A threonine near the start of a helix, with a tyrosine one turn further along, is the landmark of this site on the helix-turn-helix DNA binding domain protein from Lumosvirus. The binder was a 122-residue nanobody. Nothing here was measured at the bench: every structure and every outcome is a prediction.

Target sequence: MSITLDDARADLSDKIEEGTECPCCGQFAKVYRVKFPATAVKLMIEMLKQHRNGVQWVHAPTAGPPGGNPVKARHWGLIEPMPDAVREDGSKRVGLWRLTTNGYAFVRGMLNVPKYANLFNNECLGLDASEGYVSAEEALGHNFNYRELMAGV

Starting nanobody: QVQLVESGGGSAQPGGSLRLSCAVSGSISKDRIVGWFRQAPGKQRELVARIFSLLGFANYADSVKGRFTISRDNGWNTVYLQSNSLKPEDSAVYYCNVFFVIDPDYEPVFYWGQGTQVTVSS

Residues are numbered sequentially along each chain, not by an antibody scheme. In the starting model that threonine, target T101, was surrounded by binder D31 and I33 from CDR1 and F99 and V101 from CDR3. CDR2 spread across target W76, L111, P114 and L127, while the tip of CDR3 reached target H51, Q56 and R98. Each variant was made from, and compared with, the best design so far, the incumbent.

The first mutation was A58→W in CDR2, where the alanine only grazed target Y133. The variant underperformed in silico. The tryptophan found no lasting partner, and neighbouring binder N59 lost its hydrogen bond to the backbone of target N112. The bulky ring probably disturbed this stretch while offering nothing in return.

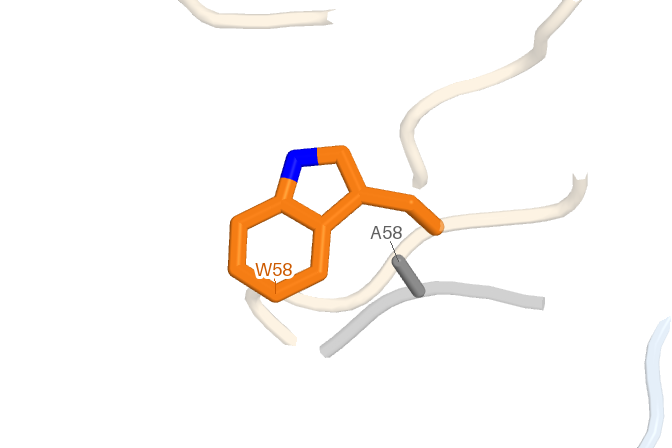
A58→W, with no target residue near enough to be drawn; in the close-ups the old side chain is gray, the new one orange and the target's residues blue. These views use one predicted model apiece and draw its polar contacts as dashes; some don't hold up in repeat predictions, and the text doesn't count them.

F99→Y added a hydroxyl to the CDR3 ring that lay against target T101, Y104 and M110. This came out far behind in the prediction, and the nanobody could not be placed reliably on the target. With no trustworthy contacts to read, I can only suggest that a polar group is costly on this largely hydrophobic patch.

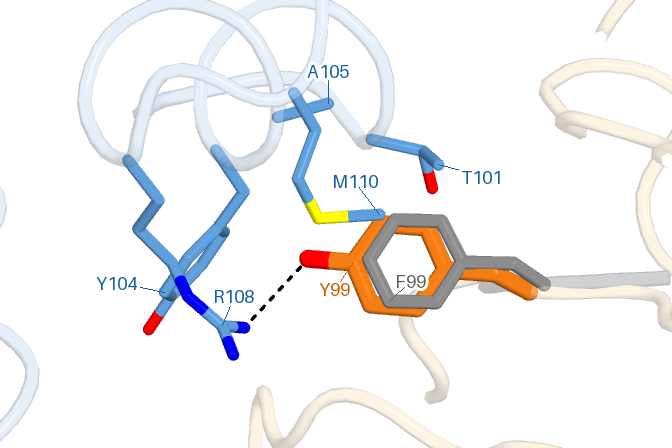
F99→Y beside target T101, Y104, A105, R108 and M110.

L55→W enlarged a CDR2 leucine that rested on target W76 and L127. The variant outperformed the starting design in silico by a wide margin and became the incumbent. The indole left W76 and lay along target C124, L125, G126 and L127, while binder F57 picked up target A129. A flat ring can cover the exposed backbone at a glycine as well as the side chains around it, which likely explains the gain. W55 was carried into the variants that followed.

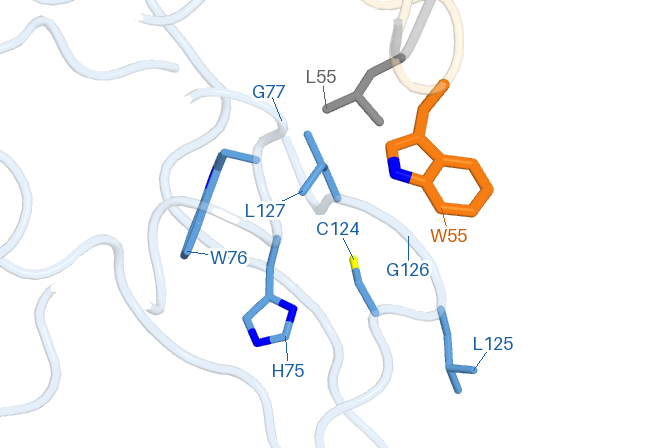
L55→W with target W76 and the stretch from C124 to L127.

N59→A and V101→L were made together. The CDR2 asparagine had touched target N112 and hydrogen-bonded to its backbone; the CDR3 valine had contacted target T101 and Y104, with a backbone hydrogen bond to T101. The pair came out behind in the prediction. The leucine reproduced the valine's contacts, but the alanine held nothing. The tip of CDR3 gained contacts with target Q56, while binder W55 slipped off target L125 and F57 off A129. The missing asparagine is the more obvious suspect, though neither mutation was tested alone.

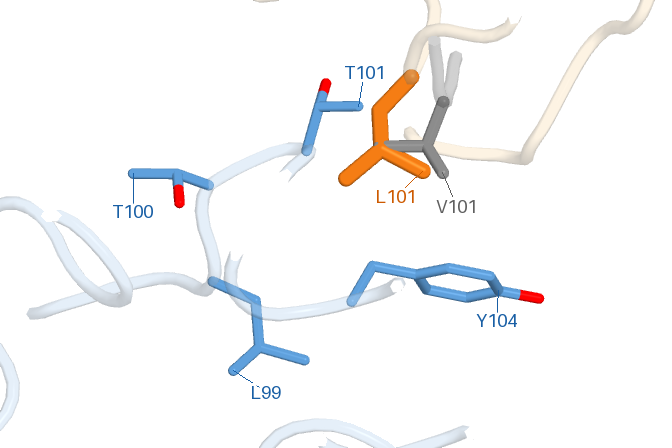
V101→L among target L99, T100, T101 and Y104.

In CDR1, I33→P replaced an isoleucine sitting on target T101 and N102. The prediction put this variant about level with the incumbent, which stayed. Proline covered the same residues, and the hydrogen bonds rearranged: binder D31 gave up some of its hold on target T100 and T101, while new bonds linked binder D31 and F52 to N102 and binder R32 to T101. A compact nonpolar side chain seemed sufficient here.

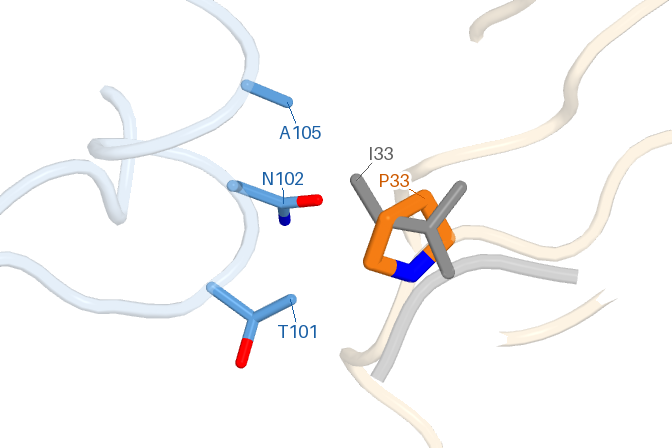
I33→P next to target T101, N102 and A105.

I33→T changed the same isoleucine, this time alongside S53→G at a CDR2 serine that just brushed target N102. In silico the variant underperformed badly. The threonine hydrogen-bonded to N102 but no longer gave the isoleucine's nonpolar cover, and the glycine made no stable contact. Binder D31 again lost interactions with target T100 and T101, now without the replacements seen with proline. Either the polarity at 33 or a more flexible CDR2 could have been responsible.

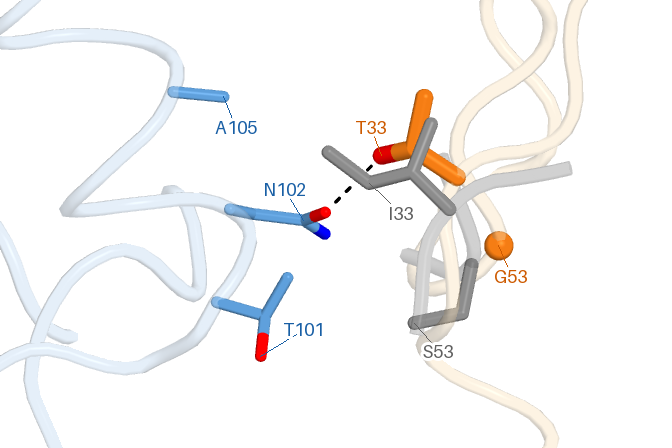
I33→T and S53→G with target T101, N102 and A105.

F100→N altered a CDR3 residue that made only glancing contact with target T101. The incumbent came out ahead in the prediction. The asparagine was just as peripheral, and the changes appeared in CDR2, where F52 lost target N102 and L54 moved from target W76 to G77. The local contacts do not explain the result; the phenylalanine may have supported the nanobody's own loops.

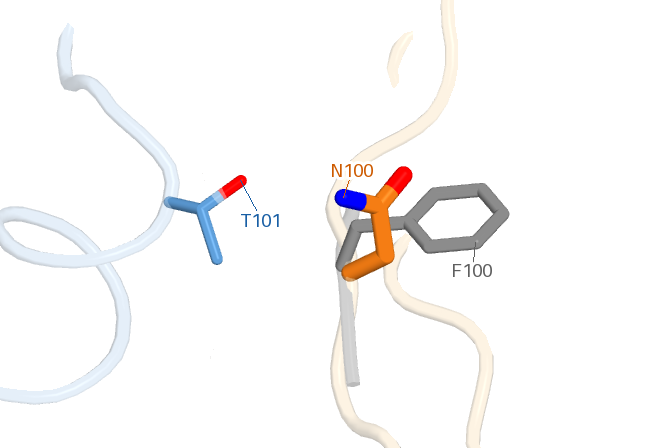
F100→N near target T101.

F57→L trimmed the CDR2 ring that spanned target P114, L127 and A129. This variant underperformed in silico. Leucine still reached P114 and L127 but fell short of A129. Since both side chains are hydrophobic, the difference probably lay in the ring's reach and its flat face, which suits a neighbouring proline.

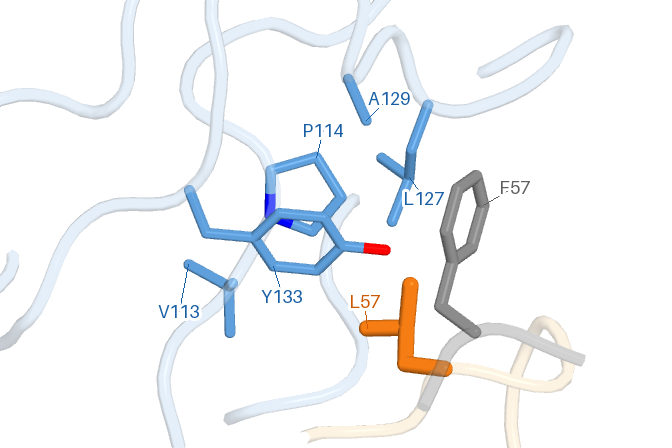
F57→L facing target V113, P114, L127, A129 and Y133.

L54→R put a charge in place of a CDR2 leucine that leaned on target W76 and L127. The variant came out neither ahead nor behind in the prediction, and the leucine was kept. Arginine merely skimmed target G77 and N102. That so different a residue was tolerated suggests the leucine's contacts contributed little.

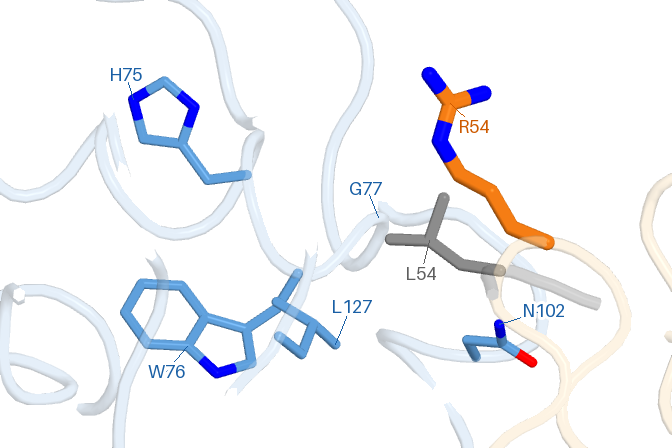
L54→R with target H75, W76, G77, N102 and L127.

I33→S and W55→Q substituted polar residues for the isoleucine on target T101 and N102 and the tryptophan along target C124 to L127. The incumbent outperformed this variant by a long way in silico. Serine hardly reached T101, and glutamine abandoned the tryptophan's surface for target W76 and G77. Binder F57 also lost target A129 and gained V113. Nonpolar contact had been stripped from separate parts of the site, a plausible cause, though the blame cannot be divided.

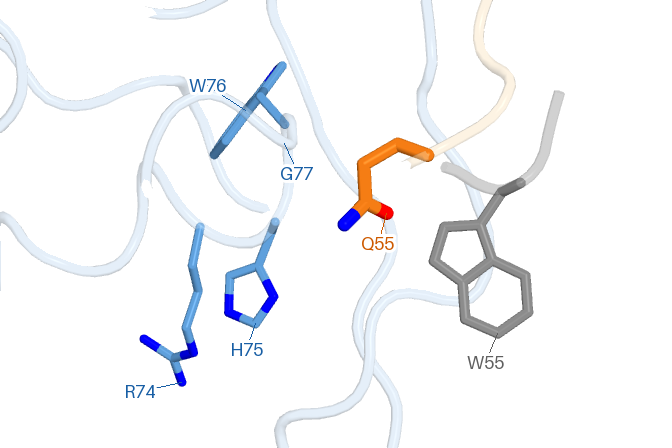
W55→Q near target R74, H75, W76 and G77, with the old binder laid onto the new pose.

A58→K was combined with P108→A. In the incumbent, the backbone of binder A58 hydrogen-bonded to target Y133, and the CDR3 proline sat against target Y104. The prediction left the pair far behind. Lysine lost that hydrogen bond and only brushed Y133, which binder F57 now touched, and binder N59 lay less closely against target N112. Alanine at 108 still met Y104. As with tryptophan, a large residue at 58 may have unsettled its neighbours, but losing the proline could also have loosened CDR3.

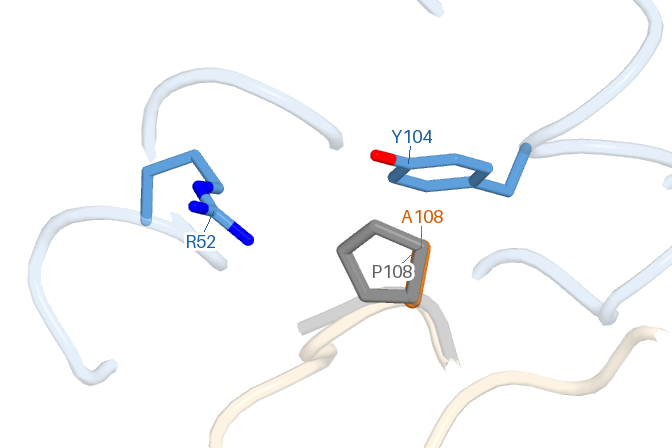
P108→A beside target R52 and Y104.

F99→L offered an aliphatic alternative to the ring on target T101, Y104 and M110. It underperformed heavily in silico. The binder's leucine kept T101 and M110 but lost Y104, and over in CDR2, F57 lost target A129. Hydrophobicity alone was evidently not enough. Taken with the tyrosine result, this suggests the position needs both a ring that reaches Y104 and a nonpolar tip.

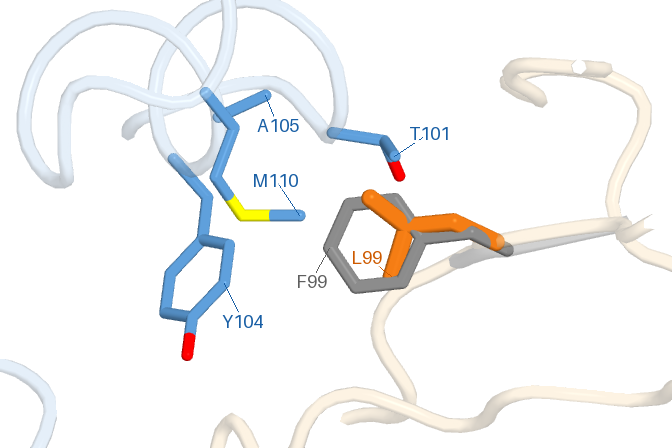
F99→L with target T101, Y104, A105 and M110.

R32→D reversed the charge of a CDR1 residue at the fringe of target T101, and N59→S shortened the asparagine bonded to the backbone of target N112. This variant came out well behind in the prediction, with no dependable binding arrangement to inspect. Serine may be too short for that hydrogen bond, and an aspartate beside binder D31 may disturb CDR1, but both ideas are conjecture.

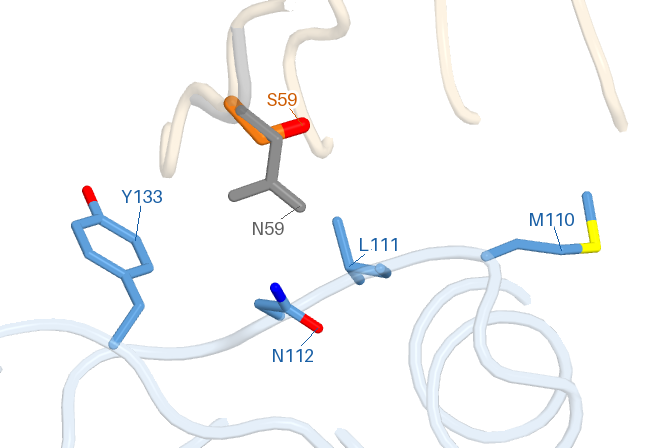
N59→S near target M110, L111, N112 and Y133, with the variant laid onto the earlier design's pose.

W55→Y and F99→Y placed tyrosines at the positions covering target C124 to L127 and target T101, Y104 and M110, respectively. In silico, the variant underperformed by a large margin. Y55 retained only L127, binder F57 lost target A129, and binder N59 let go of target N112. Y99 this time kept the phenylalanine's partners, so a tyrosine can be modelled there, and any penalty from its hydroxyl is more likely one of burial than of lost contact. Both mutations may have contributed.

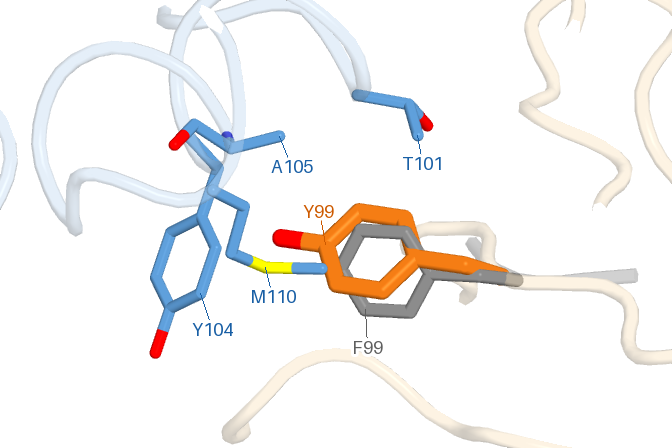
F99→Y among target T101, Y104, A105 and M110.

L54→M exchanged the leucine on target W76 and L127 for a more flexible hydrophobic residue. It matched the incumbent in silico without displacing it. Methionine made only fleeting contact with target H75, W76, G77 and N102. Like the arginine, it pointed to a permissive position at the rim of the interface.

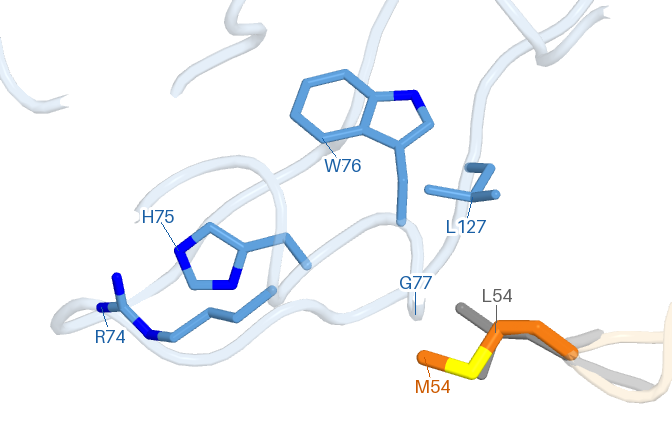
L54→M with target R74, H75, W76, G77 and L127.

R50→L and F99→T converged on target M110: the CDR2 arginine had hydrogen-bonded to its backbone, and the phenylalanine had touched it along with target T101 and Y104. The variant came out far behind in the prediction, and its position on the target was too uncertain to interpret. Leucine's side chain cannot donate a hydrogen bond, and threonine is much smaller than a ring, so either loss could have mattered.

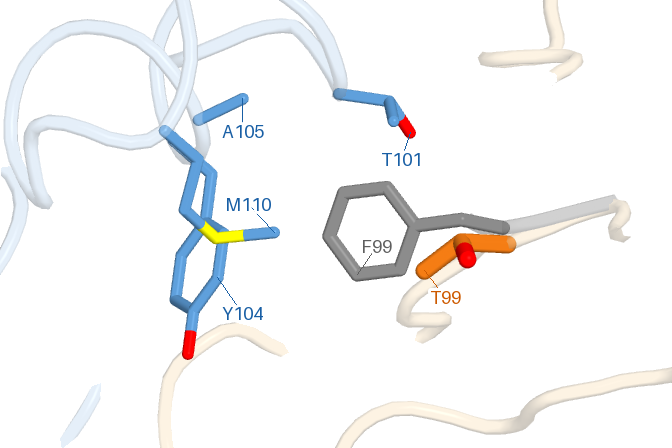
F99→T near target T101, Y104, A105 and M110, with the variant laid onto the earlier design's pose.

D103→K and Y106→F changed the tip of CDR3. The aspartate had formed a salt bridge with target R98. The tyrosine had rested on target H51 and L99, with hydrogen bonds to the L99 backbone and, through its own backbone, to target R52. The pair outperformed the incumbent in silico and took its place. Those polar links disappeared, but F106 nestled among target H51, Q56, R98 and L99, and K103 lay against R98 despite their like charges. Binder R50 also gained target L111, while L54 lost W76. Broader contact by the ring may have outweighed an exposed salt bridge, though neither mutation can be credited separately.

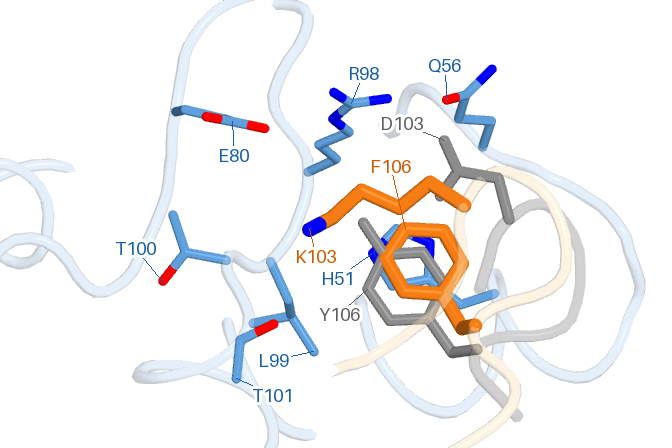
Y106→F and D103→K with target H51, Q56, E80, R98, L99, T100 and T101.

That variant, carrying L55→W, D103→K and Y106→F, was the best overall. It came out far ahead of the starting nanobody in the prediction, with a confidently modelled interface.

Final nanobody: QVQLVESGGGSAQPGGSLRLSCAVSGSISKDRIVGWFRQAPGKQRELVARIFSLWGFANYADSVKGRFTISRDNGWNTVYLQSNSLKPEDSAVYYCNVFFVIKPDFEPVFYWGQGTQVTVSS

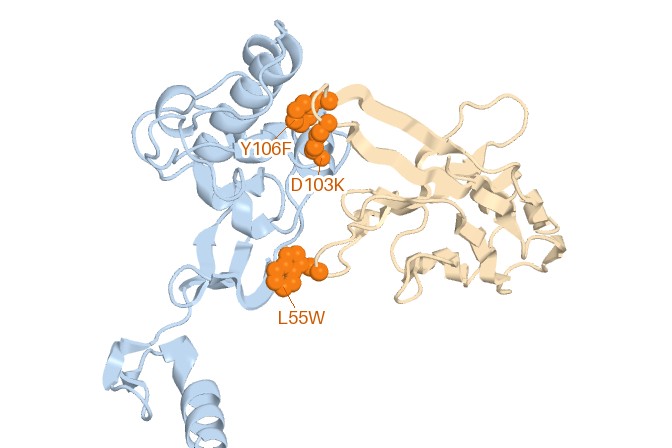
The whole final complex, with the target in pale blue, the binder in pale orange and the side chains that differ from the start as orange spheres.

For this target, the predictions favor aromatic rings on separate patches: binder F99 against target T101, Y104 and M110, W55 along target C124 to L127, and F57 across target P114, L127 and A129. Leucine was inferior at each of these positions, and tyrosine was a poor substitute at 99. At the tip of CDR3 they favor F106 together with K103, with no need for a salt bridge to target R98.

Around the rings, the best model kept hydrogen bonds from binder D31 and the V101 backbone to target T101, from R50 and N59 to the backbone of target M110 and N112, and from the A58 backbone to target Y133. Their individual worth was not isolated, but they are sensible to preserve. The predictions also favor a small residue at binder position 58, phenylalanine rather than asparagine at 100, and isoleucine or proline at 33, where polar replacements appeared only in poorly faring pairs. Position 54 accepted leucine, methionine or arginine and looks the safest place to vary. What they most consistently disfavor is shrinking the rings at 55, 57 and 99 or making them more polar.